# Mutating a minibinder against NrdR

The target is the bacterial transcriptional repressor NrdR: MKCPSCGHPDSRVIDSRGAHEGEAIRRRRECEECGRRFTTYERIEERPPVVVKKNGNRVPYDRSKVMESITIACRKRGIPVETLEAVVDRLEREFSERAGGEITTDEIGAGIMTQLRGLDQVAYVRFASVYREFRDIDQFLEEVKSMRKEGE

The starting binder is a helical design of 64 residues: SKKKKKIHKLIYKMINLMGEIDDEEEVEYKIRKVYKKVLKITGDEEDAEKVYELLREIYKIEKQ

Folding the sequences together gives this model.
Amino acid sequence: MKCPSCGHPDSRVIDSRGAHEGEAIRRRRECEECGRRFTTYERIEERPPVVVKKNGNRVPYDRSKVMESITIACRKRGIPVETLEAVVDRLEREFSERAGGEITTDEIGAGIMTQLRGLDQVAYVRFASVYREFRDIDQFLEEVKSMRKEGE
Amino acid sequence: SKKKKKIHKLIYKMINLMGEIDDEEEVEYKIRKVYKKVLKITGDEEDAEKVYELLREIYKIEKQ
Repeated sequence: MKCPSCGHPDSRVIDSRGAHEGEAIRRRRECEECGRRFTTYERIEERPPVVVKKNGNRVPYDRSKVMESITIACRKRGIPVETLEAVVDRLEREFSERAGGEITTDEIGAGIMTQLRGLDQVAYVRFASVYREFRDIDQFLEEVKSMRKEGE
Repeated sequence: SKKKKKIHKLIYKMINLMGEIDDEEEVEYKIRKVYKKVLKITGDEEDAEKVYELLREIYKIEKQ
């Protein structure tokens, strides 16, 4: 770590303690050349997965696109935005656990459908209409019929 | 698959539109328009009927 005063690359750690509720390690360092003391914070580097599109192109993961898709599906359903944020947080934890650091657009869509199925049936149907493509309309129709409550 | 994409777009637009319409007769009129568009795209009454039935079932879920 370069000294902020003299630029010397070497410093020694003179103190370490937990910070930010265990999310970081605060270290007190002393420059080996000029003796300047300074503080550093160490955190786990989080790398979002790379998204693999159907055409094979790799693009960075974009939280705002996932959030937008869920927000549109939940329009006029009366679901608080903080609930939608929690859904996306859960999805991102699941996506980050993927081996190899890659996730396909199909896997993202499947994850969203799973969350929406447990959250709101109308939102699920709205999203599924885009995600499943039309070759599966018979299956989609049967699924919608099974979701509809009987005995009215 | 260009025909499939057109049909998916029609279904998606109608699903979202149904949530904004209070008048059941207006919903029915618009679903029938989607039926006619699907029939024109595919030439197959069975495909158009499946789309009509799908949209009617989804509308029932929205009204629960």

The binder meets the target with two helices. Helix 1 lies against the target's R126, V130 and loop residue F134, and reaches a basic loop carrying R75 and K76. Helix 3 covers a hydrophobic patch formed by the target's V125, I137, F140, L141 and V144, bordered by the charged D138, K145 and R148.

Every structure and every effect on binding described here comes from computation, not experiment. Each mutant is made from, and compared with, the best design so far, called the parent.

## E20L

Q: Is predicted binding worse or better with E20L?

A: Neither; it is about the same, and the parent stays. The binder's E20, in helix 1, forms a salt bridge with target R75 and rests against K76. Leucine gives up the bridge but still touches K76, which suggests that this charge pair is dispensable here.

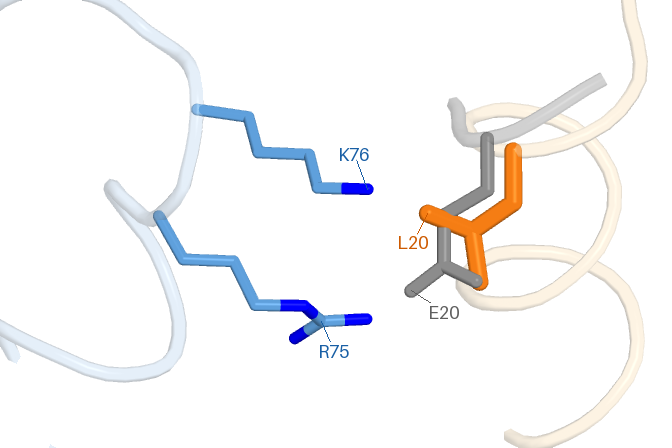
E20L beside target R75 and K76, with the old side chain in gray, the new one in orange and target residues in blue. Only one of the repeated predictions is pictured each time, with dashes for its possible hydrogen bonds; the description keeps to bonds found in a majority of the models.

## V51M/E53L

Q: Can V51M/E53L out-bind the parent?

A: No, it is predicted to fall short. In helix 3, the binder's V51 only grazes target I137, while the longer methionine lies against both I137 and F134. Leucine at 53 keeps glutamate's contact with target L141 but loses its salt bridge to K145. Target F134 also trades binder I11 for D47. The lost bridge may outweigh the added packing, but neither mutation is tested alone.

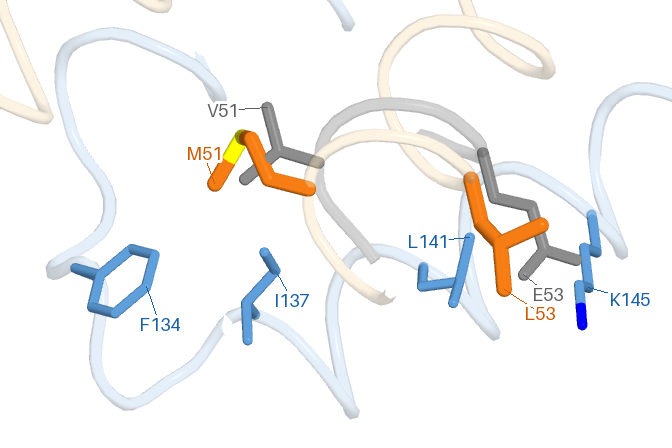
V51M/E53L with target F134, I137, L141 and K145.

## L54T

Q: Should the L54T mutant bind the target worse than the parent?

A: Yes, it is expected to bind worse. The binder's L54, in helix 3, nestles among target I137, F140, L141 and V144. With threonine, the binder cannot be placed reliably on the target. A short, polar side chain probably covers this hydrophobic patch poorly, and threonine is also less suited to a helix.

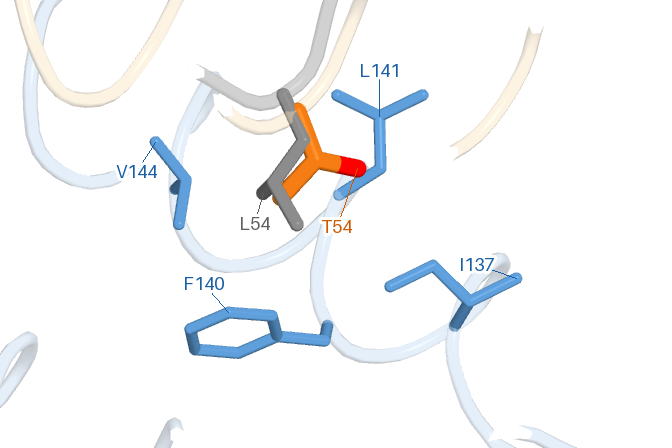
L54T with target I137, F140, L141 and V144.

## K4M

Q: Would dropping K4M from the panel mean missing a better binder?

A: Yes, it is predicted to bind better and becomes the parent. The binder's K4, in helix 1, rests on target F134, whereas methionine only brushes F134 and R135. Nearby, binder H8 exchanges its packing against target E133 and F134 for hydrogen bonds to the backbone of V130 and R132, and binder D47 replaces I11 against F134. The benefit may come from this resettling more than from methionine's own contacts.

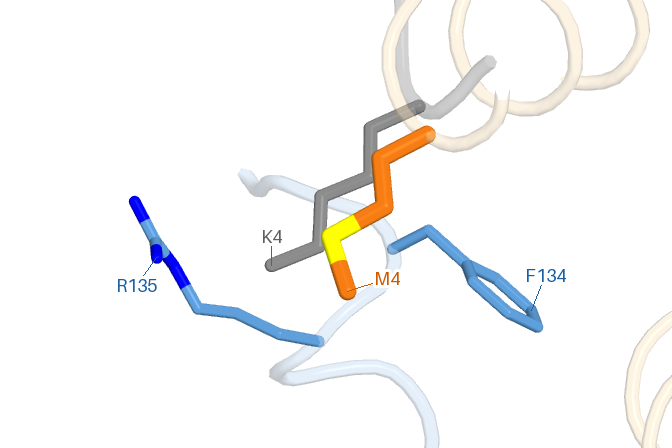
K4M with target F134 and R135.

## E20Q/V51Y

Q: Would E20Q/V51Y bind the target any differently from the parent?

A: Yes, more weakly in the prediction. Neutral glutamine at binder position 20 loses the salt bridges to target R75 and K76. Tyrosine at 51 meets target F134 and I137, which valine already reaches in this parent. Binder I7 leaves F134, and H8 swaps its new hydrogen bonds for contacts with target E133 and F134. Crowding by the ring, the lost charge or both could be responsible.

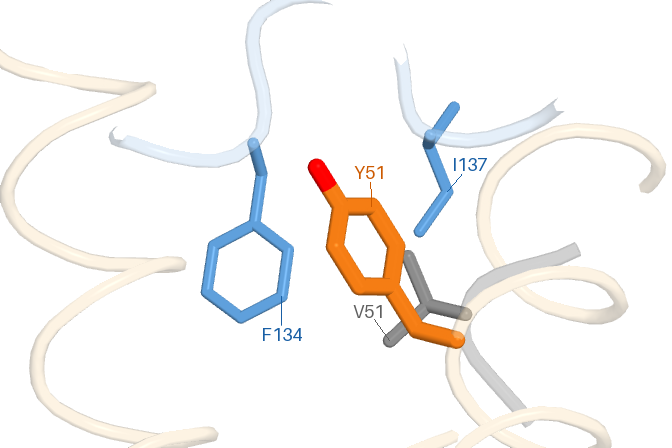
V51Y with target F134 and I137.

## E53N/L54F

Q: Is predicted binding gained or reduced with E53N/L54F?

A: Reduced, by a wide margin. In the parent, E53 pairs with target K145 and L54 sits in the hydrophobic patch. The mutant removes that charge and enlarges its neighbour at once. It yields no dependable bound structure, so contacts cannot show which change matters more.

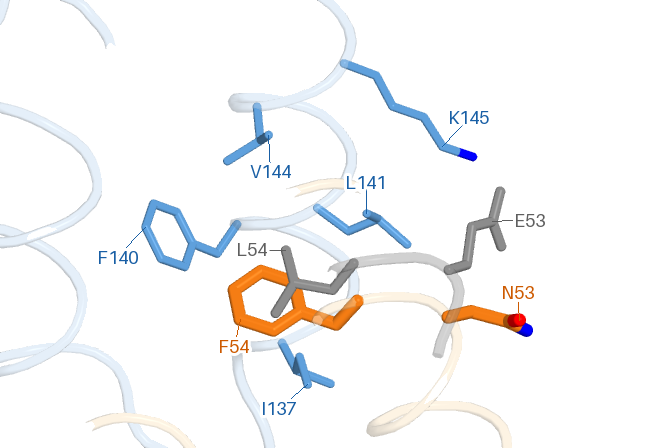
E53N/L54F with target I137, F140, L141, V144 and K145.

## L54F

Q: Is predicted binding worse or better with L54F alone?

A: Far worse, again without a trustworthy placement on the target. Binder E53 is intact, so phenylalanine at 54 is enough to cause a large loss. Being hydrophobic is apparently insufficient: the surface around target I137, F140, L141 and V144 seems to suit a branched leucine better than a broad, rigid ring.

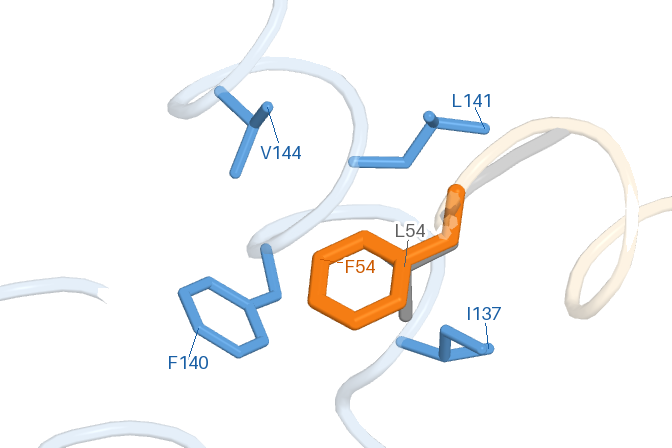
L54F with target I137, F140, L141 and V144.

## N16F/K50Q

Q: Can N16F/K50Q out-bind the parent?

A: Yes, it is predicted to, and both mutations join K4M in the parent. The binder's N16, in helix 1, hardly reaches target R126, while phenylalanine lies against I72, R126 and V130. In helix 3, K50Q turns a salt bridge with target D138 into a hydrogen bond and gives up packing on I137. Burial of nonpolar surface by the ring is a plausible source of the gain, though the two mutations are never separated.

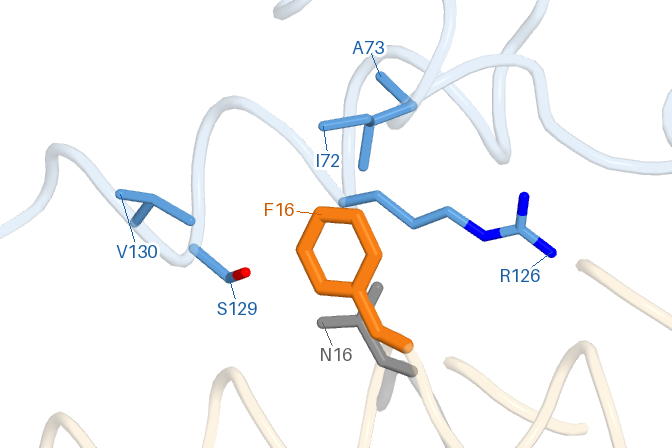
N16F with target I72, A73, R126, S129 and V130.

## E20D/L54F

Q: Should we expect E20D/L54F to bind worse than the parent?

A: Yes, far worse in the prediction. The shorter aspartate at binder position 20 preserves the salt bridges to target R75 and K76. Phenylalanine at 54 gains target I137 but loses V144, while binder E53 parts from target L141 and K145, and binder F16 from target V130. Given its effect alone, L54F is the likelier cause.

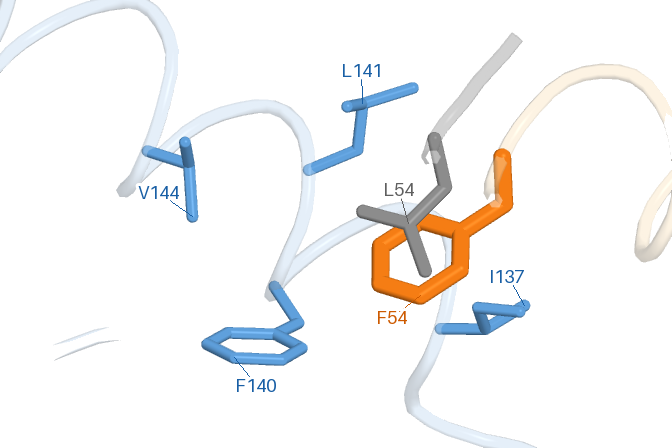
L54F with target I137, F140, L141 and V144.

## E53R/L54F

Q: Would dropping E53R/L54F from the panel mean missing a better binder?

A: No, predicted binding declines. Arginine at binder position 53 cannot pair with the positive target K145 and finds no lasting partner. F54 again misses target V144, as now does binder I58, and binder E57 loses its salt bridge to target R148. Although binder Q50 gains packing on target I137 and D138, the later part of helix 3 appears to sit less snugly.

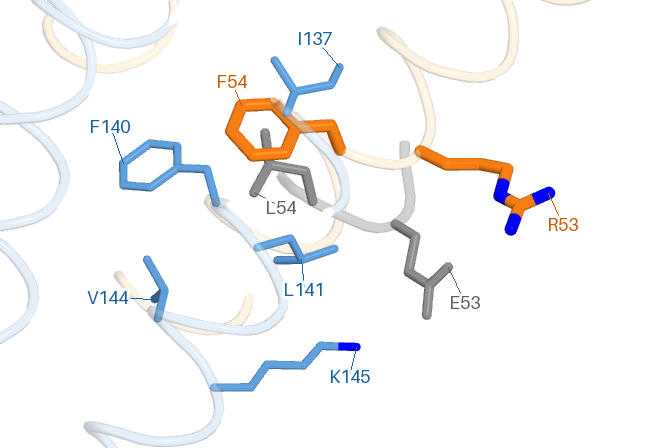
E53R/L54F with target I137, F140, L141, V144 and K145.

## I61L

Q: Would I61L bind the target any differently from the parent?

A: Yes, it is computed to bind more strongly and is carried forward. Near the end of helix 3, the parent's I61 touches target V144 and R148. Leucine keeps R148 and trades V144 for Q121, V122 and M147. Binder K60 also no longer holds its positive charge close to target R148. Moving the side chain's branch one carbon outward seems to improve the fit without adding size.

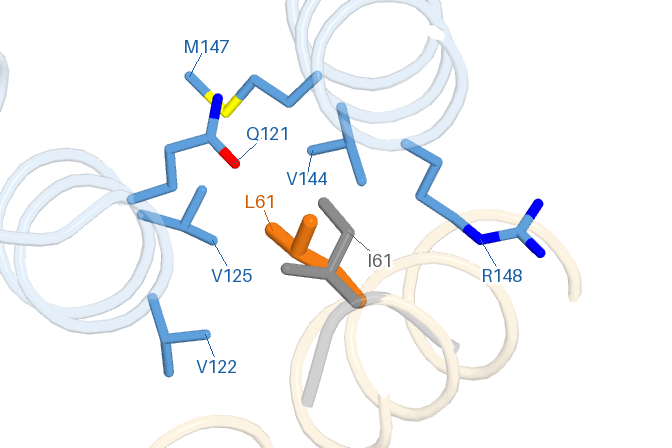
I61L with target Q121, V122, V125, V144, M147 and R148.

## I15L

Q: Is predicted binding gained or reduced with I15L?

A: Greatly reduced. The binder's I15, in helix 1, presses against target R126, whereas leucine only skims V125, R126 and S129. Binder M4 and I7 both lose target F134, although F16 picks up target A73. The same swap that helps at 61 hurts here, presumably because this spot suits bulk close to the backbone.

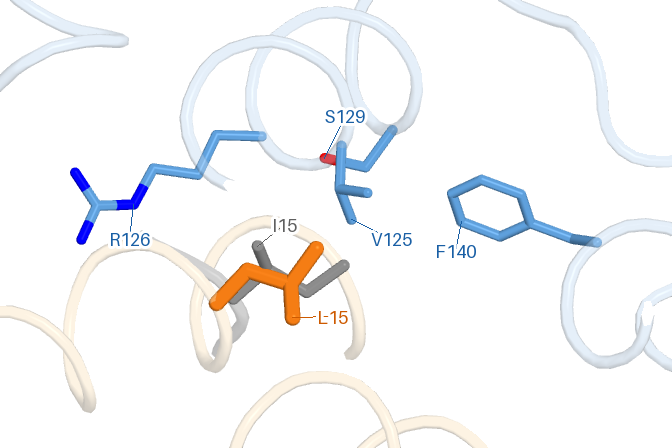
I15L with target V125, R126, S129 and F140.

## I58V

Q: Is predicted binding worse or better with I58V?

A: Neither, so the parent keeps I58. At this helix 3 position, valine is one carbon smaller but still reaches target V125 and V144, which may explain the tie. Elsewhere, binder M4 and I7 leave target F134 and binder I11 replaces Q50 against target I137, with little net effect.

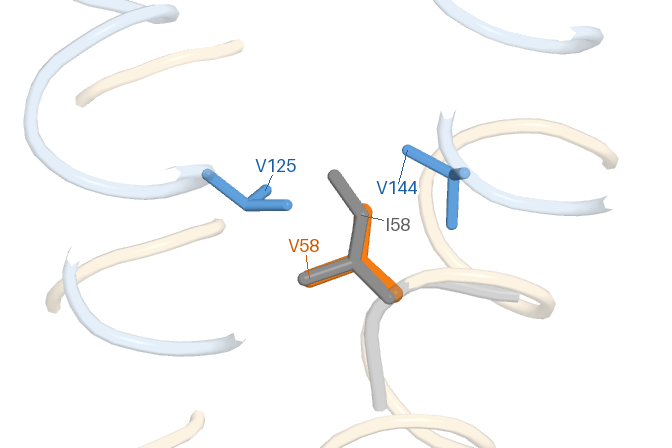
I58V with target V125 and V144.

## D22E

Q: Can D22E out-bind the parent?

A: No, the prediction is a tie, and D22 stays. This binder loop residue makes only glancing contact with target K76, and glutamate has no persistent contact at all. A change that conserves charge at the edge of the interface probably has little to alter.

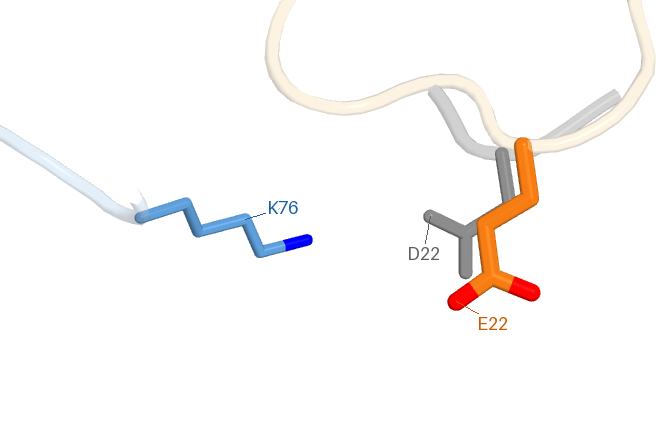
D22E with target K76.

## L54A

Q: Should the L54A mutant bind the target worse than the parent?

A: Yes, it is expected to bind far worse. Alanine at binder position 54 still touches target F140 and L141 but loses I137, and binder M4, I7 and V51 all come away from target F134. Binder I58 newly reaches target F140, yet a lone methyl group probably leaves the patch underfilled. Smaller, larger and more polar replacements all trail leucine.

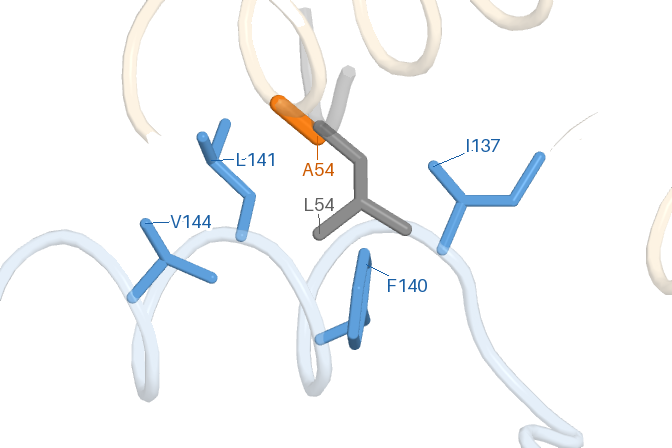
L54A with target I137, F140, L141 and V144.

## G19A/I58V

Q: Would dropping G19A/I58V from the panel mean missing a better binder?

A: No, modelled binding is about the same, and the parent stands. Alanine at binder position 19, in helix 1, brushes target K76 and R126 just as glycine does, and V58 retains target V125 and V144. Alanine generally favors a helix more than glycine, but no benefit shows in this pairing.

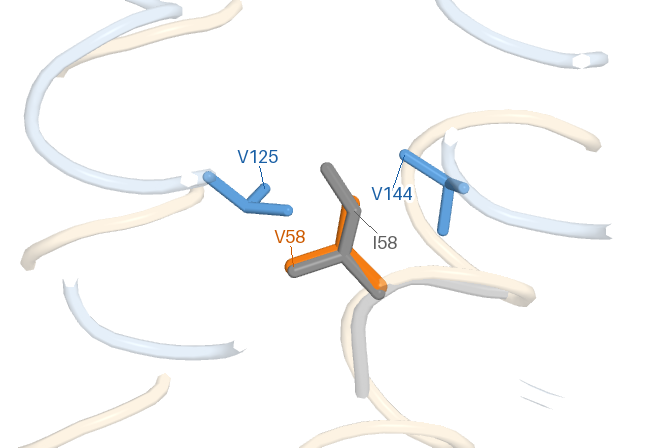
I58V with target V125 and V144.

## H8W

Q: Would H8W bind the target any differently from the parent?

A: No, predicted binding is essentially unchanged, so H8 remains. In helix 1, this histidine forms hydrogen bonds to the target backbone at S129 and R132. Tryptophan bonds to the backbone of target F134 instead and lies against F134, I137 and F140. Binder M4, I7 and V51 lose F134 in turn, so gains and losses may cancel.

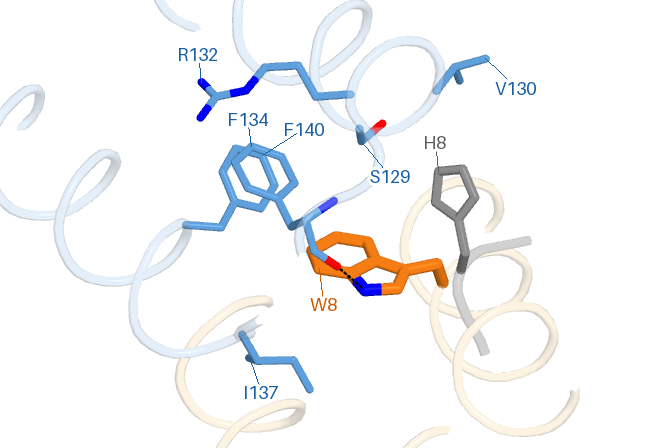
H8W with target S129, V130, R132, F134, I137 and F140.

## The final design and what NrdR wants

The best design is K4M/N16F/K50Q/I61L, with a confidently modelled interface and far better predicted binding than the start: SKKMKKIHKLIYKMIFLMGEIDDEEEVEYKIRKVYKKVLKITGDEEDAEQVYELLREIYKLEKQ

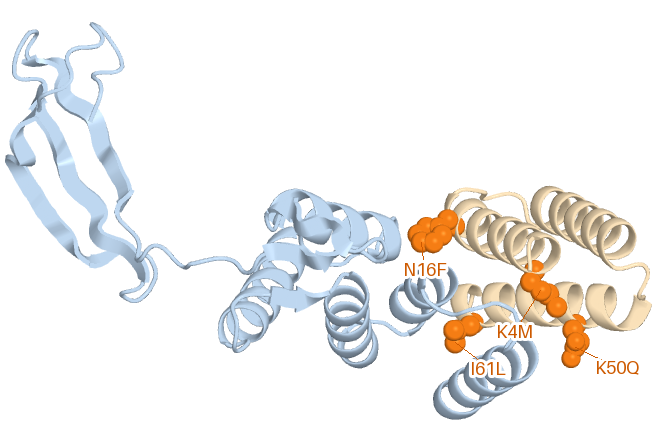
The whole final complex, with the target in pale blue, the binder in pale orange and side chains that differ from the start as orange spheres.

The predictions favor closely fitted aliphatic side chains at the heart of the interface. In binder helix 3, that means leucine at 54 against target I137, F140 and L141, isoleucine or valine at 58 against V125 and V144, and leucine at 61 against Q121, V122, M147 and R148. In helix 1, they favor isoleucine at 15 against target R126, methionine at 4 near F134, and phenylalanine at 16 against I72, R126 and V130, the last tested only together with glutamine at 50.

Around this core, the favored design sets acidic residues opposite the target's basic ones: binder E53 with K145, E57 with R148, E62 with R126, and E20 with R75 and K76. Every mutant lacking E53 is predicted to bind worse, though each carries another mutation, while E20 can become leucine at no evident cost. The binder also tolerates tryptophan at 8, glutamate at 22 and, alongside V58, alanine at 19.

The predictions argue against alanine, threonine or phenylalanine at binder position 54, against leucine at 15 and, less certainly, against enlarging V51. On this target, side-chain shape appears to matter as much as hydrophobicity, and a new contact has to be weighed against those it displaces.